The target is a DUF2924 domain-containing protein from Hyphomicrobiales.

Target sequence: MRQIEVSTDVFAAIWAARKDGENSEDDVLRRILGLQAKTPATPLPSTQEEAGFKDARFRVELPEGFEIFRVYKGQEIRARASKGKLELIGSGLLFPSFNQLSRAATGNIENAWKNWFFIGRDGKRHPIEGLRSDSKRSVRHLM

Starting minibinder: GIIEHGNVVVDIYPEGDEVMVGINDKMQIPFQPKYLDLILRELRKYTKSDREAREVFEVVLIYAEEEVRRLRQ

Structure prediction before any mutation:
């Protein structure tokens, strides 16, 4: 893959011109320049073998079988930590993150950390956000 | 990584097989073509003008694309 340097306005214009199914600048430029269309990328398989579920960014670890839930349009939706992922109970589908789980379960873009819950020792629901710890991240100040 | 500008903090990070754009820890939006308008609308909530929101959006595009490249190796 060759790289080129472009100004920020050119870069933004390329993405502004994109259409459904174009997931990189190369995809957009192929169409605009009249080059051969690229086939859809095959998803890479997961090779991780784990119990429970882990989120490294916020240092959240859920043991295997740990249940979380939310209420959406009056219906309770349940999920559990399973084999390194989050299983949507009832469907058996596995997701690598709370946000992907939530999108699959509700069809909405949201912050799943604020909208999914577990039952605490007090018998009350608590947002999974309360399990998070901050992690060190690179800070960029190039504005 | 994290982009800070005025009252907006954008967190761009990998999550599973996708790149996510978090805006002030209020929305976590997958970086995909169909959600670019949503990203811009969320940025506008925390900026003083459409111009400021567009400026932040352009930087978000640069860093999010870099994160996509890292995911693909």
């Amino acid at each position: 893959m060759r790289q080129i340097e472009v100004s920020t306005d050119v870069f933004a214009a390329i993405w502004a011109a994109r259409k459904d199914g174009e997931n990189s600048e190369d995809d957009v430029l192929r169409r605009i320049l009249g080059l051969q269309a690229k086939t859809p990328a095959t998803p890479l398989p997961s090779t991780q073998e784990e119990a429970g579920f882990k989120d490294a960014r916020f240092r959240v670890e859920l043991p295997e079988g740990f249940e979380i839930f939310r209420v959406y349009k009056g219906q309770e939706i349940r999920a559990r930590a399973s084999k390194g992922k989050l299983e949507l109970i009832g469907s058996g589908l596995l997701f690598p993150s709370f946000n992907q789980l939530s999108r699959a379960a509700t069809g909405n873009i949201e912050n799943a950390w604020k909208n999914w819950f577990f039952i605490g020792r007090d018998g009350k629901r608590h947002p999974i956000e309360g399990l998070r710890s901050d992690s060190k991240r690179s800070v960029r100040h190039l504005m | 990584g994290i982009i800070e500008h005025g009252n907006v903090v954008v967190d761009i990070y990998p999550e599973g097989d996708e790149v996510m754009v978090g805006i002030n820890d209020k929305m976590q939006i997958p970086f995909q073509p169909k959600y670019l308008d949503l990203i811009l609308r969320e940025l506008r909530k925390y900026t003083k003008s459409d111009r400021e929101a567009r400026e932040v959006f352009e930087v978000v595009l640069i860093y999010a694309e870099e994160e996509v490249r890292r995911l693909r190796q």

All structures and binding effects described here come from computation, and none has been measured.

## Step 1: p.His5Tyr

The substitution p.His5Tyr is predicted to render the binder neither more nor less potent. In the binder's first strand, His5 lies against target Met143. With tyrosine the pose shifts, the ring meets target Leu142, and binder Ile2 and Glu4 pick up target Val139 and His141. These arrangements appear equivalent, and the starting design remains the incumbent.

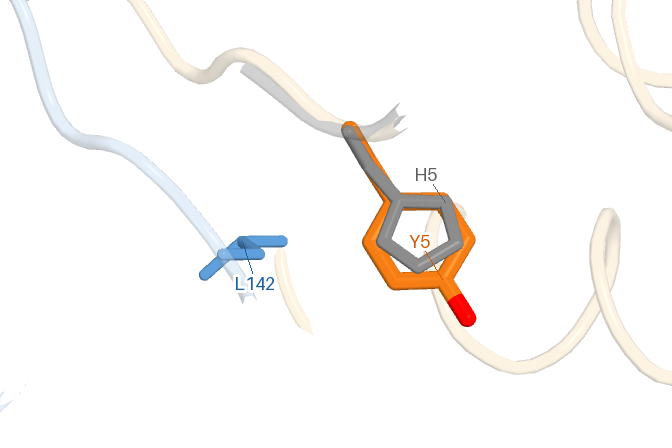
The p.His5Tyr site beside target Leu142, with the old binder laid onto the new pose, the old side chain gray, the new one orange and the target blue. These views use one predicted model apiece and draw its polar contacts as dashes; a bond that most other predictions lack is treated as absent in the text.

## Step 2: p.Pro30Tyr

In the model, p.Pro30Tyr is a loss for binding. Pro30, in the binder's fourth strand, rests against target Arg103 and Ile109. The tyrosine variant cannot be placed reliably on the target, so its contacts are uncertain. A large aromatic ring may fit poorly where the compact proline sits, or the strand may need proline's backbone restraint. Pro30 stays.

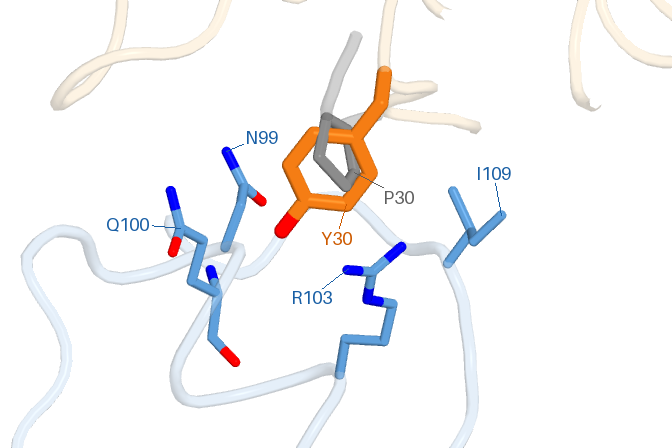
The p.Pro30Tyr site with target Asn99, Gln100, Arg103 and Ile109.

## Step 3: p.Lys26Glu

Following p.Lys26Glu, the target is expected to be bound better than by the incumbent. In the binder's fourth strand, Lys26 only grazes target Asn111, and glutamate makes similarly faint contact with target Asn111 and Lys114. No firm new bond accounts for the gain, which may come from removing a positive charge near target Lys114. This variant becomes the incumbent.

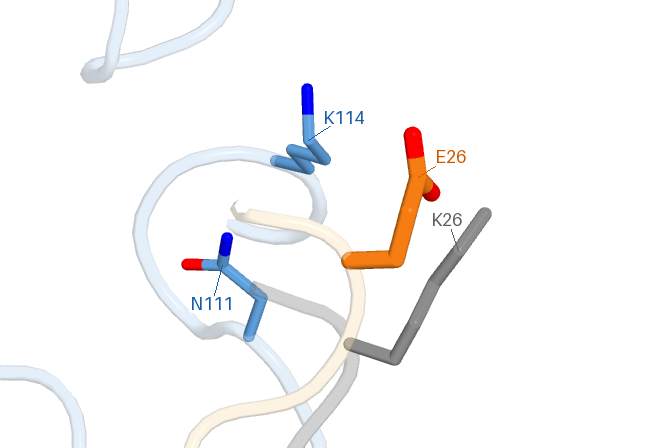
The p.Lys26Glu site with target Asn111 and Lys114.

## Step 4: p.Gln28Glu

As modelled, p.Gln28Glu renders the binder far more potent. Glutamate keeps the glutamine's packing against target Asn99 and Asn111 and adds a salt bridge from the fourth strand to target Arg57. Binder Tyr13 also gains a hydrogen bond to that arginine, and binder Asp25 a salt bridge to target Lys114. The likely advantage is a complementary charge delivered with almost no change in shape. Glu28 is carried forward.

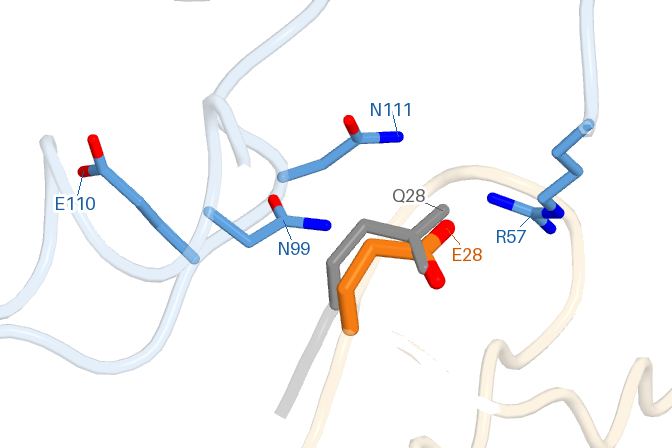
The p.Gln28Glu site among target Arg57, Asn99, Glu110 and Asn111.

## Step 5: p.His5Phe and p.Phe57Leu

Together, p.His5Phe and p.Phe57Leu are computed to be binding-neutral. Binder position 5 again trades target Met143 for Leu142, and the first strand gains backbone hydrogen bonds to target Ser138 and Arg140. Binder position 57, in the second helix, has no lasting target contact with either side chain. The extra strand pairing brings no evident net benefit, and neither substitution is kept.

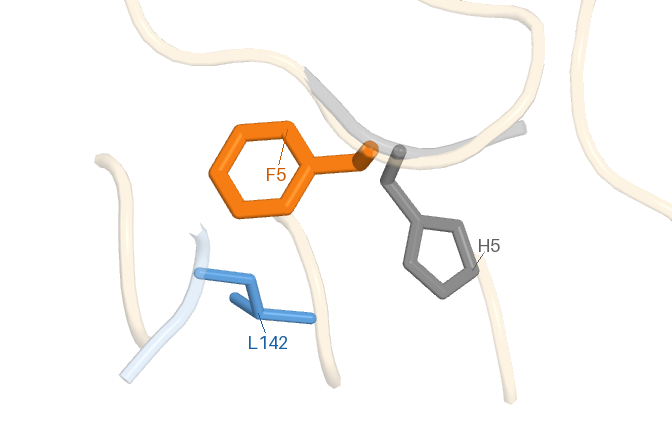
The p.His5Phe site beside target Leu142, with the old binder overlaid on the new pose.

## Step 6: p.Glu28Arg

After p.Glu28Arg, the target is predicted to be bound far worse than by the incumbent. The salt bridge to target Arg57 disappears, and in a shifted pose the new arginine lies against target Phe58 and Asn111, close to the like charge of target Arg132. Binder Tyr13, Glu18 and Asp25 lose their bonds to target Arg57, Gln100 and Lys114, respectively, and new contacts from binder Asp17 and Leu61 do not compensate. A positive charge seems to unsettle this whole basic patch. Glu28 stays.

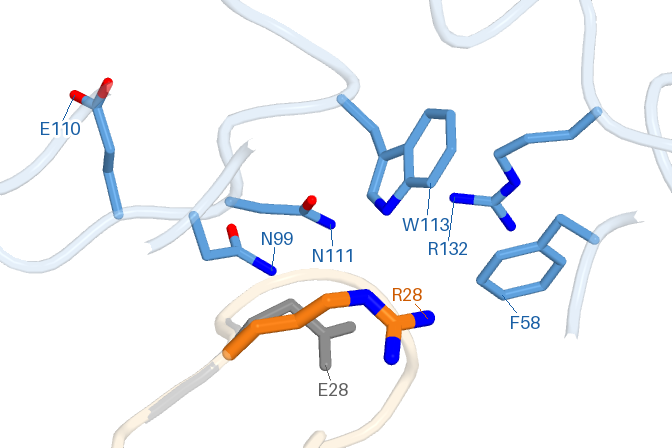
Overlaid binders at p.Glu28Arg, with target residues including Phe58, Asn111 and Arg132.

## Step 7: p.Asp17Asn

The substitution p.Asp17Asn leaves the binder's predicted potency about where it was. This binder loop residue only brushes target Gln100, whether as an acid or as an amide of similar size. Its charge therefore seems to matter little, and the incumbent keeps Asp17.

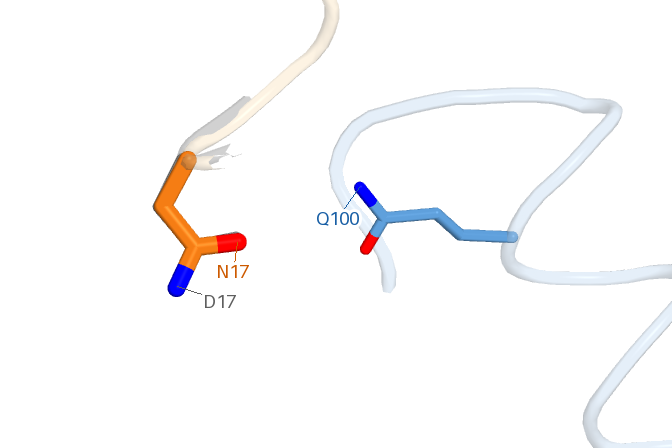
The p.Asp17Asn site beside target Gln100.

## Step 8: p.Asp11Gly

The substitution p.Asp11Gly is a predicted loss for binding. From the binder's second strand, Asp11 forms salt bridges with target Arg57 and Arg137, whereas glycine scarcely reaches the former. Losing these charge pairs is the probable cause, although glycine's flexibility could also weaken the strand. Asp11 is retained.

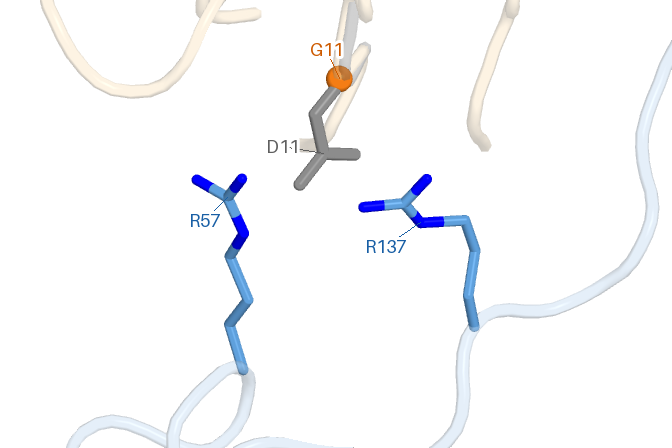
The p.Asp11Gly site with target Arg57 and Arg137.

## Step 9: p.Glu4Leu

Following p.Glu4Leu, the target is expected to be bound about as well as by the incumbent. Binder Glu4, in the first strand, lies against target Val139 and Leu142 and makes backbone hydrogen bonds with target His141 and Met143. Leucine keeps only the Val139 contact, and binder Glu18 loses its hydrogen bond to target Gln100. Shedding so much without penalty suggests that pairing with the target's tail contributes little. The leucine is not adopted.

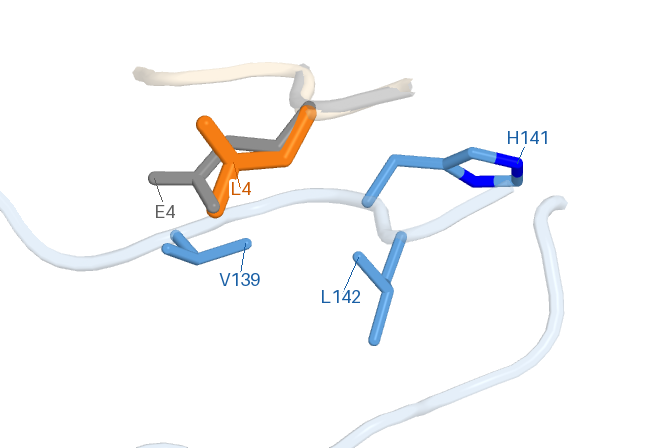
Overlaid binders at p.Glu4Leu, with target Val139, His141 and Leu142.

## Step 10: p.Gly1Gln

In the prediction, p.Gly1Gln makes the binder no more and no less potent. Glycine at the binder's N-terminus skims target Arg140, and glutamine adds only a glancing contact with target Arg137. A flexible polar side chain at a chain end probably moves too freely to anchor anything. The incumbent is unchanged.

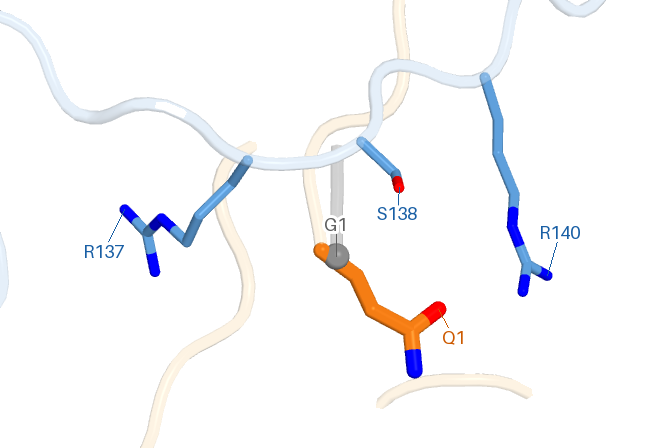
The p.Gly1Gln site with target Arg137, Ser138 and Arg140.

## Step 11: p.Glu26Asn

As computed, p.Glu26Asn is binding-neutral. Both side chains sit at the fringe of target Asn111 and Lys114. Because a neutral amide serves as well as the acid, the gain in step 3 more likely reflects removing the binder's lysine than adding a negative charge. Glu26 remains in the incumbent.

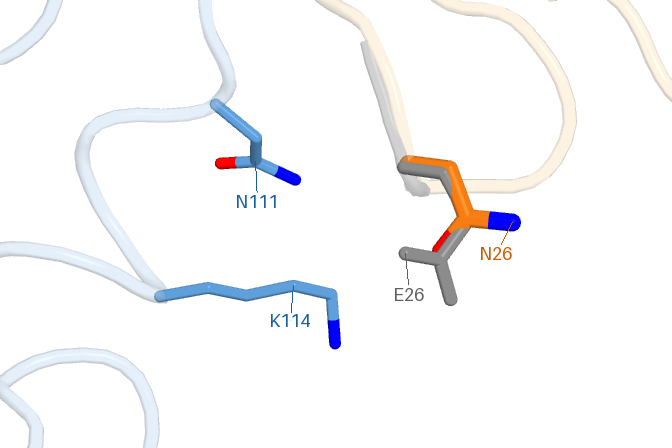
The p.Glu26Asn site with target Asn111 and Lys114.

## Step 12: p.Tyr35Trp

With p.Tyr35Trp, the target is predicted to be bound about as well as before. Either aromatic ring reaches from the binder's first helix to target Ile109. Elsewhere, the binder's first strand gains packing against target Leu142 and backbone bonds to target Ser138 and Arg140, again without net benefit. Tyrosine apparently offers enough nonpolar surface already, and it stays.

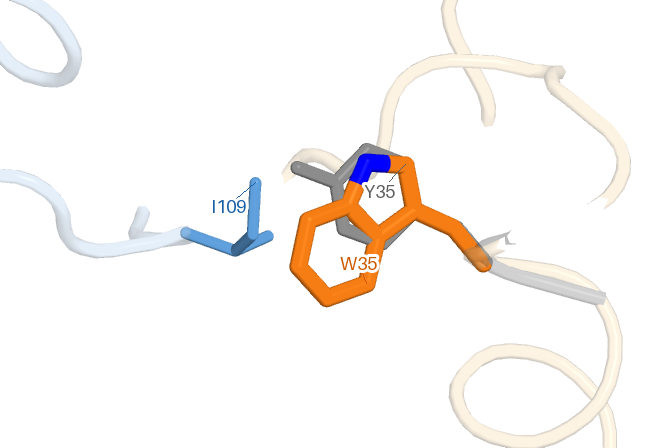
Overlaid binders at p.Tyr35Trp, beside target Ile109.

## Step 13: p.Pro30Ser and p.Arg70Leu

Combined, p.Pro30Ser and p.Arg70Leu render the binder far less potent in the model. Serine gives up proline's packing against target Arg103 and Ile109, keeping just a trace of contact with the arginine, and binder Glu28 loses its salt bridge to target Arg57. In the binder's second helix, Leu70 makes no persistent contact but removes a like charge near target Arg140, which now pairs with binder Glu67. That looks benign, so the serine is the likelier cause, although this step cannot separate the two. Both are discarded.

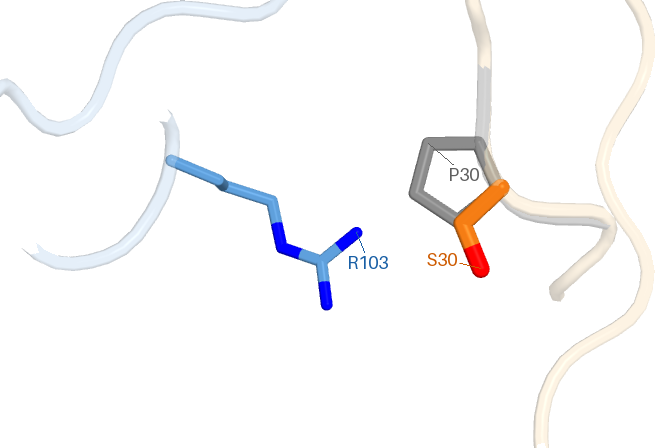
Overlaid binders at p.Pro30Ser, beside target Arg103.

## Step 14: p.Glu4Pro and p.Met20Gly

The pair p.Glu4Pro and p.Met20Gly is a predicted gain for binding. Binder Pro4, which has no backbone NH to donate, loses the glutamate's packing and backbone bonds to the target's tail. Gly20, in the binder's third strand, loses methionine's contact with target Asn99. The pose shifts, binder Glu15 is no longer near the like charge of target Asp55, and binder Asp25 loses a hydrogen bond to target Asn111.

These changes are mostly losses and do not readily explain the result, though reduced repulsion may help. Neither substitution can be credited alone, and both enter the incumbent.

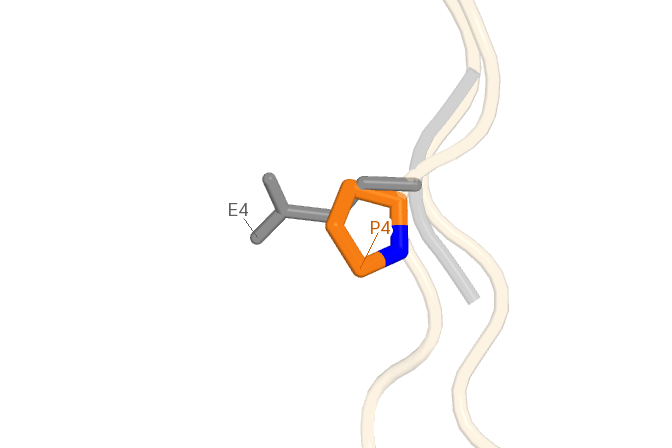
Overlaid binders at p.Glu4Pro, with no target residue near enough to draw.

## Step 15: p.Glu28Gln

Following p.Glu28Gln, the target is expected to be bound worse than by the incumbent. Glutamine still fits against target Asn99 and Asn111, but offers target Arg57 a hydrogen bond in place of a salt bridge. Binder Asp25 also comes near the like charge of target Asp134. This reversal of step 4 supports the inference that the charge itself matters here. Glu28 is retained.

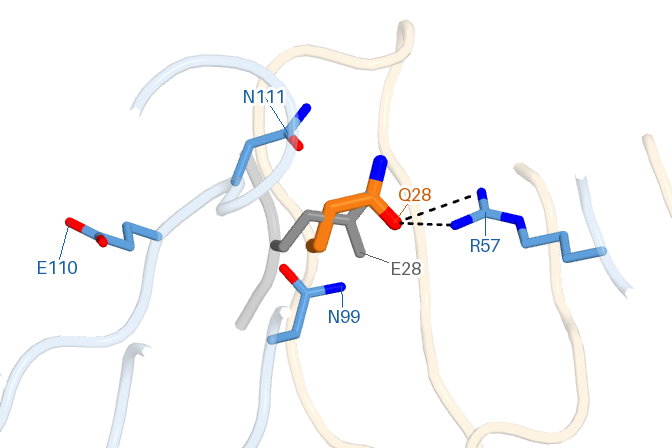
The p.Glu28Gln site among target Arg57, Asn99, Glu110 and Asn111.

## Step 16: p.Arg72Glu

The substitution p.Arg72Glu is modelled as binding-neutral. Near the end of the binder's second helix, neither arginine nor glutamate holds a steady contact with the target in the current pose. That probably explains why even a charge reversal is tolerated. The incumbent keeps Arg72.

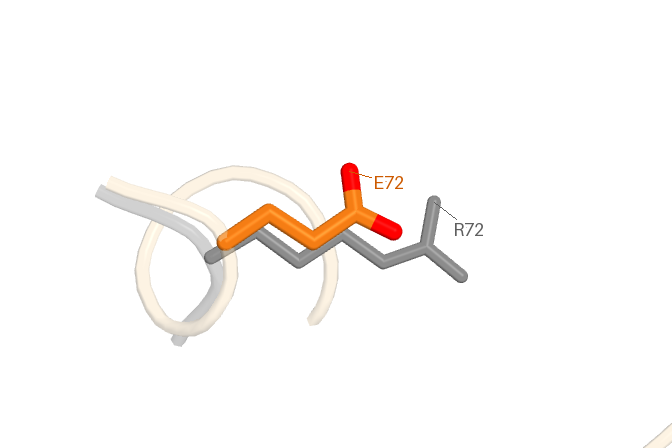
The p.Arg72Glu site, with no target residue within drawing range.

## Step 17: p.Pro30Ile

The substitution p.Pro30Ile is a large predicted loss for binding. Isoleucine lies against target Gln100 instead of Arg103 and Ile109, and binder Tyr13 loses its hydrogen bond to target Asn99. A nonpolar side chain alone does not seem sufficient. Read alongside the tyrosine and serine variants, this points to proline's particular shape or backbone restraint. Pro30 stays.

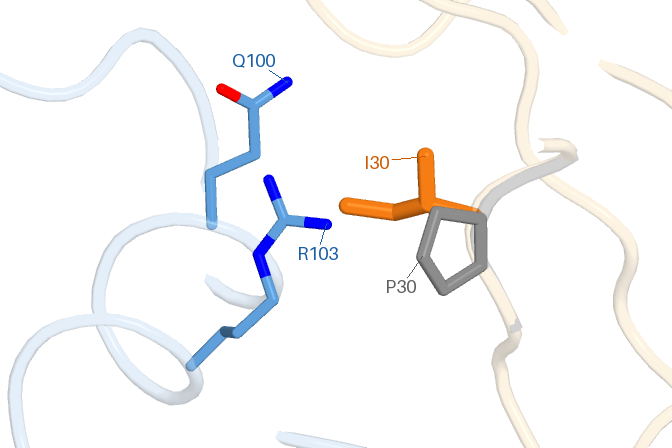
Overlaid binders at p.Pro30Ile, with target Gln100 and Arg103.

## The resulting design

The best design is the incumbent from step 14, carrying p.Glu4Pro, p.Met20Gly, p.Lys26Glu and p.Gln28Glu. It is predicted to bind far better than the starting design, and its interface is modelled with confidence.

Final sequence: GIIPHGNVVVDIYPEGDEVGVGINDEMEIPFQPKYLDLILRELRKYTKSDREAREVFEVVLIYAEEEVRRLRQ

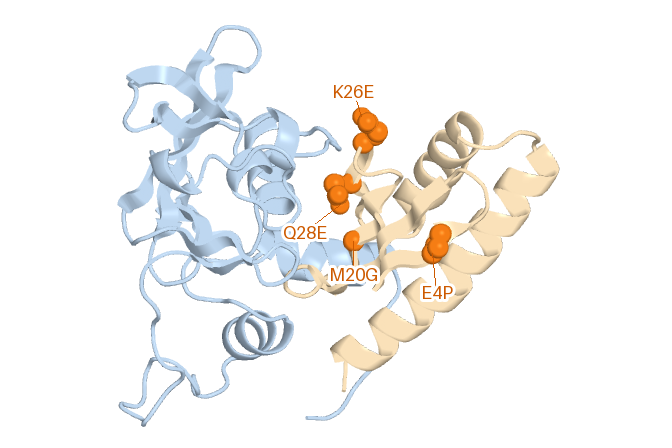
The whole final complex, with the target pale blue, the binder pale orange and the side chains that differ from the start as orange spheres.

## What this target wants

The predictions favor acidic side chains facing the target's basic residues. The clearest cases are binder Glu28 and Asp11, both paired with target Arg57. Binder Glu18 pairs with target Arg103, and binder Asp25 with target Lys114 and Arg132. Hydrogen bonds link binder Tyr13 to target Arg57 and Asn99, and binder Glu15 to target Ser97, Asn99 and Gln100. Binder positions 13, 15, 18 and 25 are never varied, so their importance rests on modelled contacts alone.

The predictions also favor nonpolar cover for target Ile109, supplied by binder Met27, Ile29, Pro30, Tyr35 and Leu38. Position 30 does best with proline, while position 35 accepts tyrosine or tryptophan. Glutamate and asparagine serve equally at binder position 26, and Pro4 and Gly20 are supported only as a pair.

In the binder, the models argue against a positive charge at 26 or 28, removing the acid at 11 or 28, and replacing Pro30. Extra contacts with the target's C-terminal tail bring no predicted benefit, and neither do the substitutions tried at binder positions 1, 17 and 72.